The target is a DUF4332 domain-containing protein from Cyanobacteriota.

Target sequence: MQGKSWPINKLPRLDETTRSRLESLGIQTTEDLLKKGQTAAGKSAIAHHLQQKPQQINKWLIMADLARVESVGCDYCGLLLHGGIASIEQLSQMHPQKLHRQILKLQVSLFKRKDYCPPVETVQKWIQEAKQLIINN

Starting minibinder sequence: MSKEIKDLFKDLKKLLEKAEKTGKRSDIINAMVVIYEIAELKAKQYPTGKTGKEVAKELEKLAERFKKIVDS

Predicted complex (target, then binder):
């Protein structure tokens, strides 16, 4: 599987209990999670083992997929998910200014300020790296 | 309020404590994302009414705490 892999505990809101339960399934990295969660049966088995709703497993799978893009990583995967991006395929197809404006809109609507929004150049890098992963995959 | 929102508030408080201690970008972003999650669920579950106002008030308090971390 191409792209970056991260320790599983780097995923947003993945606590030590969840990490330990994933370890017992042989899942220590975001790559392991993606491999075992590729199918509906795999997702259901993970959700059952973690005692979590399938919706939460799907969120972690989406974030693990986005984190394959190095410049996104575990730092920005949650932000992208909340910005409406659910896959590296979708990310690769975004126009940088449009995606930047979507993120900025979220920030302004909640905080009435724009200074914590990544610059458009960072967003451009996310999209270009996602395109490269799609081409190589 | 729903258990889902109550649990997110508990998570947010822990994430704010961590971001305050570490100042790390990842910890700050994790707290910010949970603020967004609560806002979205509030809009979905309690678009109007007393419970929605209570959620919004608590969220505003924690969002101000978040802004202090970013400004420091």
């Amino acid at each position: 599987m191409q792209g970056k892999s991260w320790p599983i505990n780097k995923l947003p809101r993945l606590d030590e209990t969840t990490r330990s339960r994933l370890e017992s399934l042989g899942i220590q990295t975001t790559e392991d999670l993606l491999k075992k969660g590729q199918t509906a049966a795999g997702k259901s088995a993970i959700a059952h083992h973690l005692q979590q709703k399938p919706q939460q497993i799907n969120k972690w799978l989406i974030m693990a997929d986005l984190a394959r893009v190095e410049s996104v990583g575990c730092d920005y995967c949650g932000l992208l998910l909340h910005g409406g991006i659910a896959s590296i395929e979708q990310l690769s197809q975004m126009h940088p200014q449009k995606l930047h404006r979507q993120i900025l809109k979220l920030q302004v609507s909640l905080f009435k300020r724009k200074d914590y929004c990544p610059p458009v150049e960072t967003v451009q890098k996310w999209i270009q790296e996602a395109k490269q992963l799609i081409i190589n995959n | 309020m729903s258990k889902e929102i109550k649990d997110l508030f508990k998570d947010l408080k822990k994430l704010l404590e961590k971001a305050e201690k570490t100042g790390k970008r990842s910890d700050i972003i994790n707290a910010m994302v949970v603020i967004y999650e609560i806002a979205e669920l509030k809009a979905k579950q309690y678009p109007t009414g007393k419970t929605g106002k209570e959620v919004a008030k608590e969220l505003e308090k924690l969002a101000e705490r978040f802004k202090k971390i970013v400004d420091s």

All structures and binding effects described here were predicted by computation, and none was measured in a laboratory.

Trial 1 made E37Y in helix 2 of the binder, where E37 had formed a salt bridge with the target's R13. With this substitution, the binder was predicted to bind less readily. The variant could not be placed reliably on the target. Losing the charge that paired with R13 may have been costly in this version of the interface. The starting design remained the template, the best design so far and the basis for the next trial.

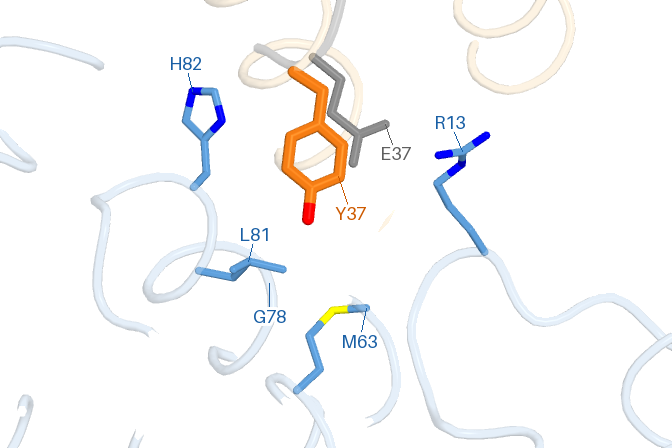
E37Y is shown near the target's R13, M63 and H82, with the old side chain gray, the new one orange and target residues blue. The close-ups each come from a single predicted structure, whose polar contacts are dashed; some don't hold up in repeat predictions, and the text doesn't count them.

Trial 2 combined E37R with F66W and V70L in helix 3. Besides the bridge from E37 to the target's R13, the old residues had supplied contacts from F66 to the target's F111 and from V70 to its Y116. Against the template, predicted binding was weaker, and the variant was dropped. Its position was uncertain. Arginine facing R13 could have been repelled, and the larger helix 3 residues could have crowded the interface, but these effects were not separated.

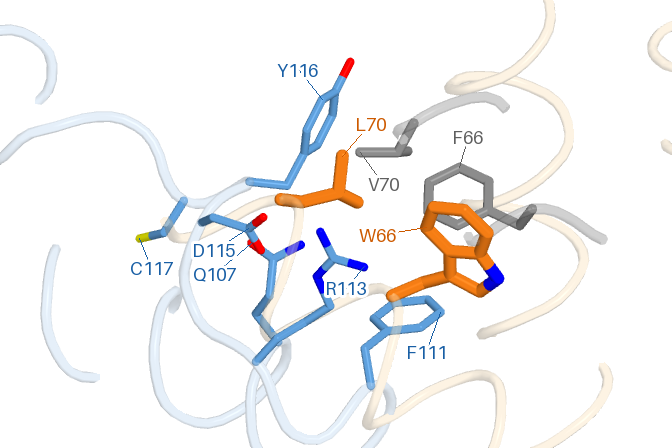
F66W and V70L are overlaid on the template's pose near the target's F111, R113 and Y116.

Trial 3 made N30W in helix 2, where N30 had rested against the target's P12. Predicted binding after the substitution was about the same, so N30 stayed. The tryptophan reached the target's P12, R13, M63, C77 and G78 and hydrogen-bonded to the backbone of C74 and D75. There was evidently room for a large ring, but the added contacts did not translate into a gain.

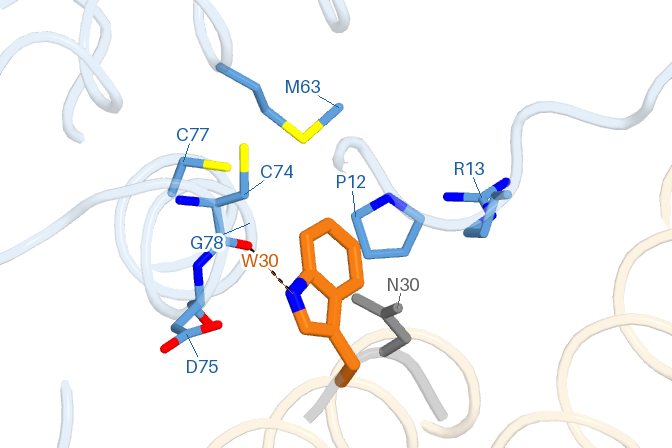
N30W is shown with the target's P12, R13, M63, C74 and D75.

Trial 4 made Y36P. In helix 2, Y36 had lain against a largely hydrophobic patch formed by the target's L79, H82, L106, Q107, L110 and F111. The computed verdict was that proline destabilized binding, and it was rejected. No dependable pose emerged. Proline lacks the backbone NH needed within a helix, so it probably distorted helix 2 while also leaving the patch uncovered.

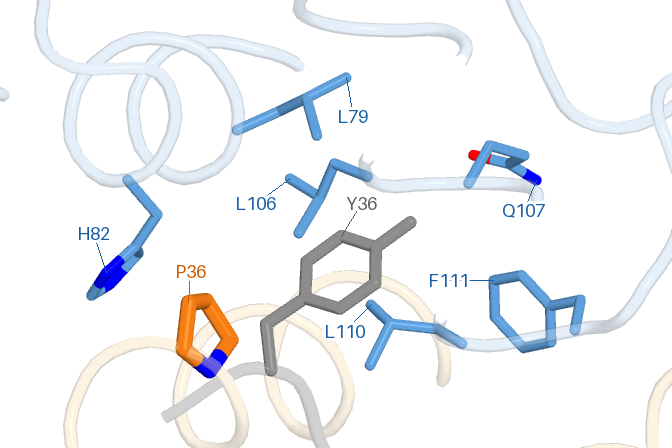
Y36P is shown with the target's L79, H82, L106, L110 and F111.

Trial 5 combined Y36Q, E37K and K67S. Y36 had covered the hydrophobic patch, E37 had paired with the target's R13, and K67, in helix 3, had touched the target's F111 and hydrogen-bonded to its backbone. In silico, the combination lowered affinity, and the template was retained. The binding geometry was unresolved. A polar amide on the patch, a reversed charge near R13 and a serine too short to replace lysine were all plausible causes.

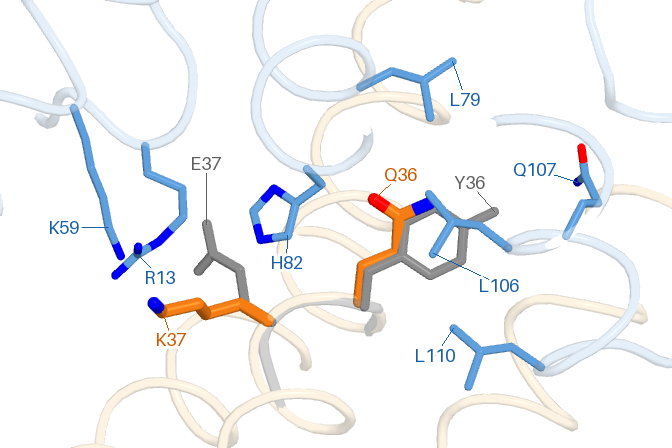
Y36Q and E37K are overlaid on the template's pose near the target's R13, K59, H82 and L110.

Trial 6 made Y36D, again replacing the ring that lay among the target's L79, L106, L110 and F111. Its predicted effect was to reduce binding, so it was set aside. The variant had no well-defined position. Burying a short, charged side chain against leucines would mean stripping away its water with little in return.

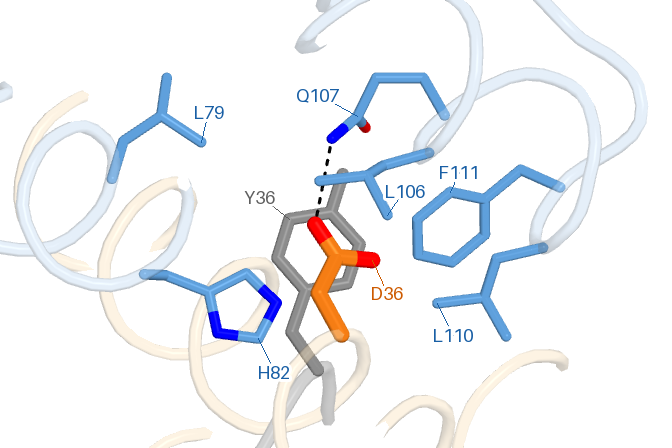
Y36D is shown with the target's L79, H82, L106, L110 and F111.

Trial 7 made Y36L at the same hydrophobic patch. The binder was now predicted to bind more readily, and this variant became the template. Leucine touched only the target's H82, L106 and L110, but the binder's M32 gained contact with the target's L79 and Q107, and the binder's I35 with its L110. A compact, helix-friendly hydrophobic residue may have let these neighbors settle closer.

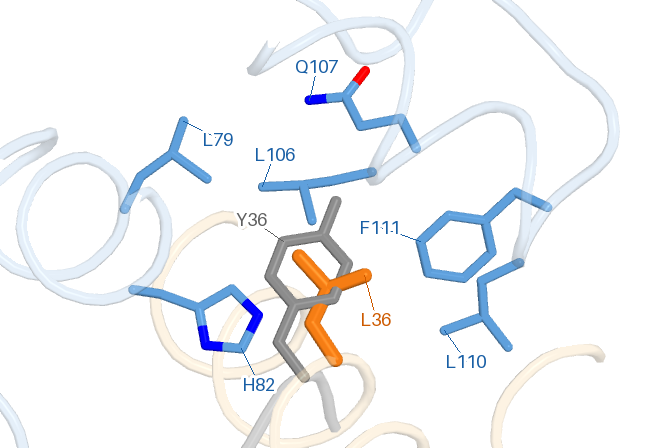
Y36L is shown with the target's L79, H82, L106, Q107 and L110.

Trial 8 made D11E in helix 1. In the current template, D11 had only grazed the target's R13. Compared with that template, the variant was predicted to bind more strongly, and E11 was carried forward. The glutamate lay against R13 and formed a salt bridge with it. An extra methylene probably brought the same charge within better reach, outweighing a new like-charge approach between the binder's K24 and the target's K10.

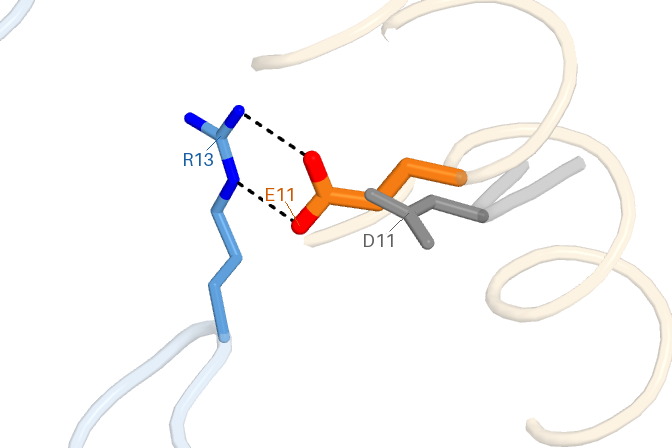
D11E is shown with the target's R13.

Trial 9 made F66M in helix 3, where F66 had been in contact with the target's F111 and Y116. Predicted binding afterward was far weaker, and F66 was retained. No trustworthy complex was obtained. Methionine is hydrophobic but flexible, and it may have lacked the flat, rigid face that phenylalanine offered to the target's rings or to the binder's own core.

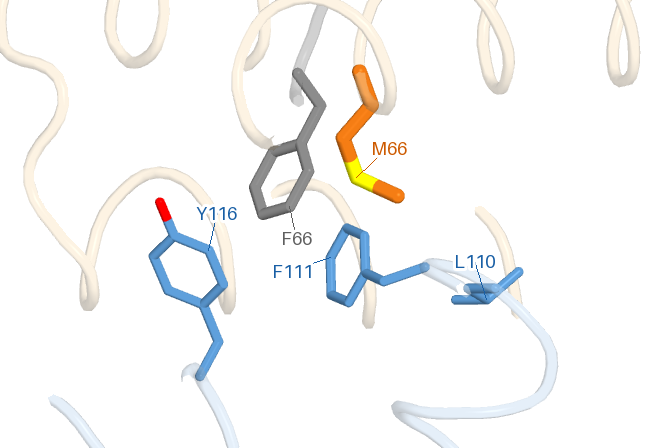
F66M is shown with the target's L110, F111 and Y116.

Trial 10 made V33E in helix 2, where V33 had touched the target's L79 and H82. The substitution was computed to be strongly stabilizing for binding and entered the template. Glutamate lay along the target's P12 and R13 and hydrogen-bonded to its H82. The binder's N30 gained a hydrogen bond to the backbone of the target's R13, and the binder's E37 formed a salt bridge with the target's K59. Although valine had occupied it, this site apparently suited a longer side chain with a hydrogen-bonding tip, and the nearby arginine probably favored a negative charge.

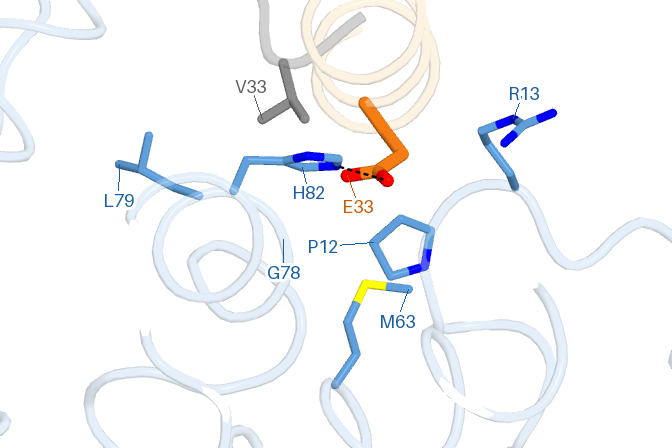
V33E is shown with the target's P12, R13, L79 and H82.

Trial 11 made L36T. By then, L36 touched the target's L79, H82, L106 and L110. In silico, affinity was essentially unaltered, and leucine stayed. Threonine kept contact with H82 and L110, while the binder's E33 and E40 moved against the target's H82. Those contacts may have offset the lost hydrophobic coverage, so a small, uncharged residue was tolerable here, at least with E33 present.

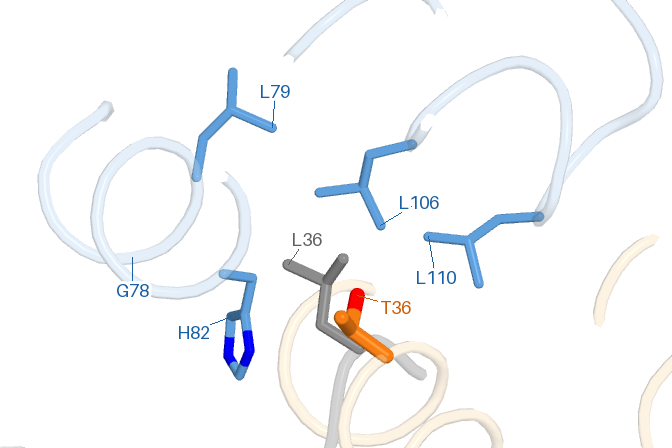
L36T is shown with the target's L79, H82, L106 and L110.

Trial 12 made R25Y in helix 2, where R25 had leaned on the target's D75 and formed a salt bridge with it. The predicted effect was a large reduction in binding, and the substitution was discarded. The variant's placement was unreliable. A bulky, rigid ring may have been unable to present a hydrogen-bond donor to D75 as a flexible polar chain could.

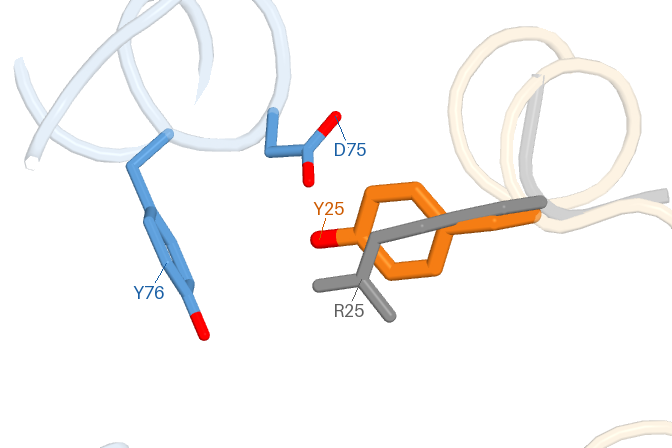
R25Y is overlaid on the template's pose beside the target's D75 and Y76.

Trial 13 made M32V in helix 2, where M32 had touched the target's F111. The binder was predicted to bind about as before, and M32 was retained. Valine reached the same ring, which suggested that a modest hydrophobic contact was enough and that methionine's length added little.

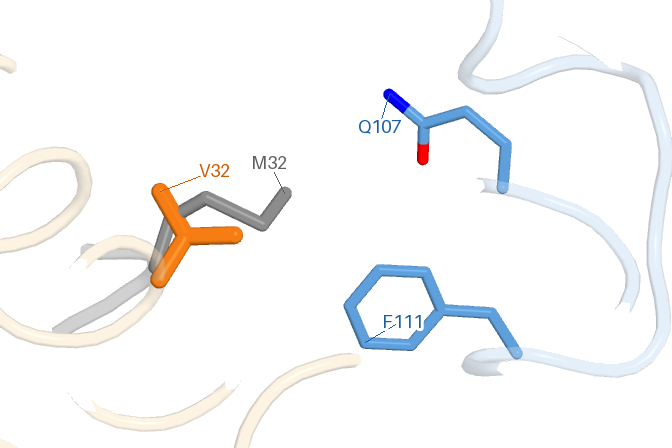
M32V is shown with the target's Q107 and F111.

Trial 14 made I29M in helix 2, where I29 had sat against the target's P12 and D75. Relative to the template, predicted binding was far weaker, so isoleucine stayed. Methionine lost P12 and made only marginal contact with D75. The branched shape of isoleucine probably filled this space in a way that an unbranched chain of similar size could not.

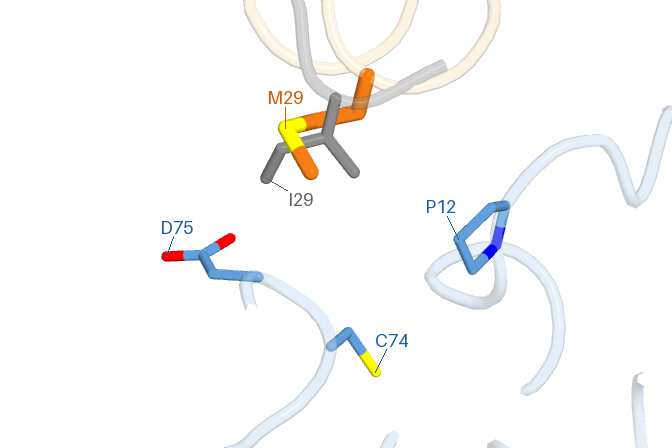
I29M is shown with the target's P12, C74 and D75.

Trial 15 made R25Q, again replacing the arginine paired with the target's D75. Predicted binding was about the same, and the template kept R25. Glutamine hydrogen-bonded to D75 in place of the salt bridge. A positive charge therefore seemed dispensable, and the result with tyrosine more likely reflected shape or bulk.

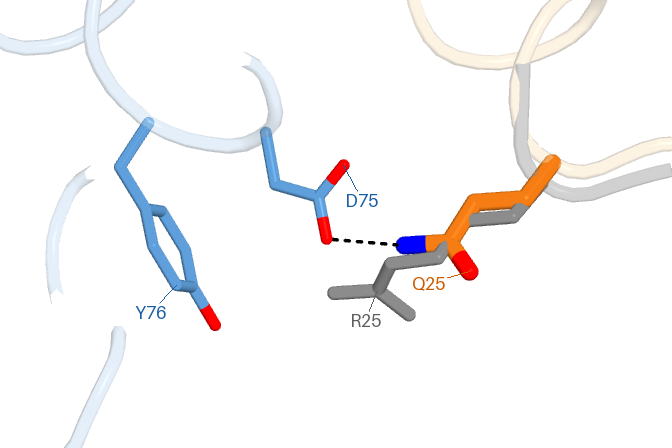
R25Q is shown with the target's D75 and Y76.

Trial 16 made E11P in helix 1, where E11 had formed a salt bridge with the target's R13. The substitution was computed to be strongly destabilizing for binding and was rejected. Proline made no lasting contact with the target. It removed the charge and probably disturbed helix 1 as well, so the loss could not be assigned to the bridge alone.

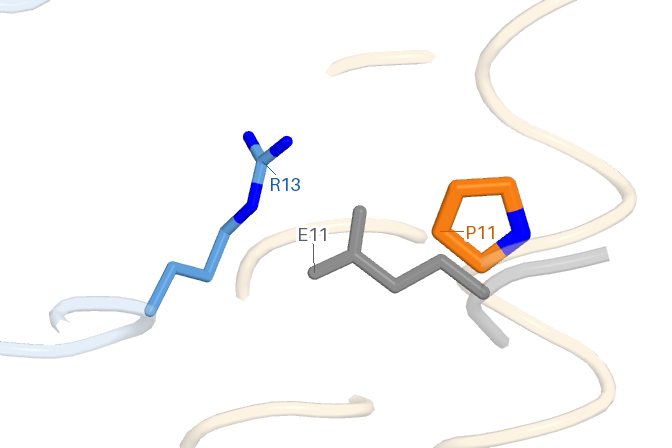
E11P is shown with the target's R13.

Trial 17 made E33F, replacing the glutamate that lay along the target's P12 and R13 and hydrogen-bonded to its H82. In silico, affinity fell sharply, and E33 stayed. No convincing pose was found. Phenylalanine could not make the hydrogen bond, but neither could the original valine, so the ring may also have been too bulky for the site.

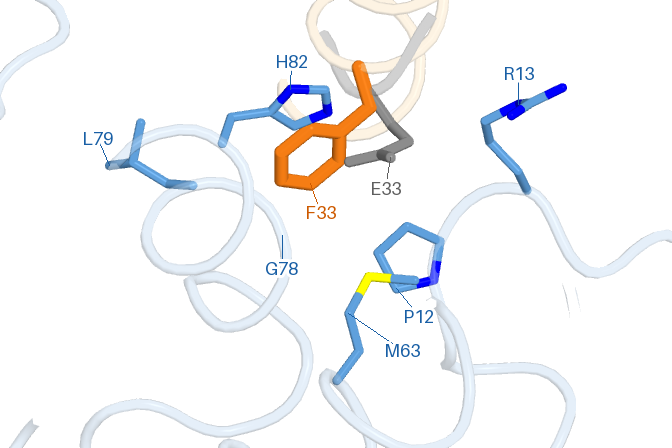
E33F is shown with the target's P12, R13, M63 and H82.

Trial 18 combined L36Y, E37Y and F66Y. L36 had touched the target's L79, H82, L106 and L110, E37 had paired with its K59, and F66 had rested on its F111. Together, the substitutions were predicted to boost binding, and all were adopted. Y36 kept the leucine's contacts and added the target's G78, Y37 lay against K59, and Y66 stayed on F111. The binder's E33 also reached the target's M63. No single substitution could be credited. E37Y had fared worse in trial 1, and leucine had beaten Y36 in trial 7, but both results preceded E11 and E33. With those glutamates beside the target's R13, the charge at position 37 may have become expendable.

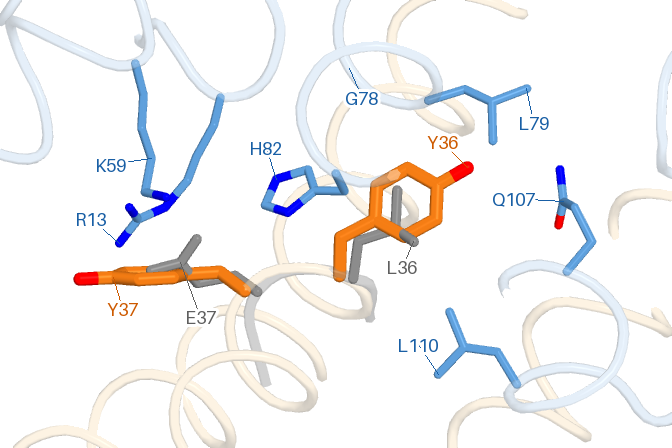
L36Y and E37Y are shown with the target's K59, G78, L79, H82 and L110.

The trial 18 variant was the best design overall, with a confidently modelled interface and far better predicted binding than the start. It carried D11E, V33E, E37Y and F66Y, with position 36 back at its original tyrosine.

Final sequence: MSKEIKDLFKELKKLLEKAEKTGKRSDIINAMEVIYYIAELKAKQYPTGKTGKEVAKELEKLAERYKKIVDS

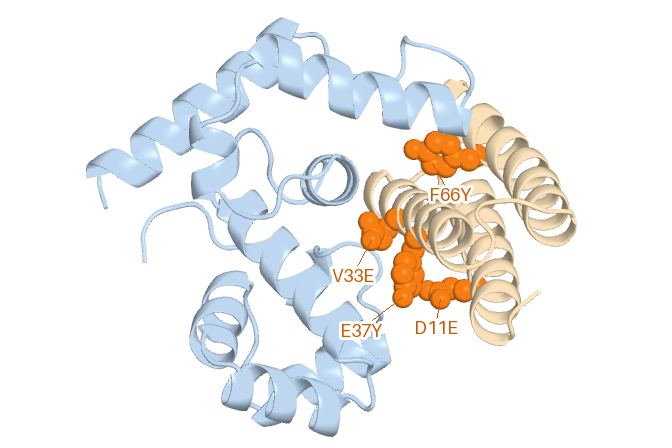
The final complex is shown with the target pale blue, the binder pale orange and the side chains that differ from the start as orange spheres.

Overall, the predictions favored a binder that presented acidic side chains around the target's R13 and hydrophobic ones to the surface from L79 to F111. The largest single gain came from glutamate at binder position 33, lying along the target's P12 and R13 and hydrogen-bonding to its H82. Glutamate at binder position 11 supplied the salt bridge to R13. Near the target's D75, the binder did best with branched isoleucine at 29 and a flexible hydrogen-bond donor, arginine or glutamine, at 25.

On the hydrophobic side, the predictions favored leucine or tyrosine at binder position 36, depending on its neighbors, and tolerated threonine. At 66, phenylalanine or tyrosine suited the target's F111. Tyrosine at 37, against the target's K59, was supported only within the final combination. The binder's K67, V70 and D71 continued the interface across the target's F111, R113 and Y116, though none was tested alone. Positions 30 and 32 accepted other residues without gain.

The predictions disfavored proline at binder positions 11 and 36, aspartate at 36, aromatic rings at 25 and 33, and methionine at 29 and 66. Basic residues at 37 appeared only in combinations predicted to bind more weakly, so they remained suspect without being individually ruled out.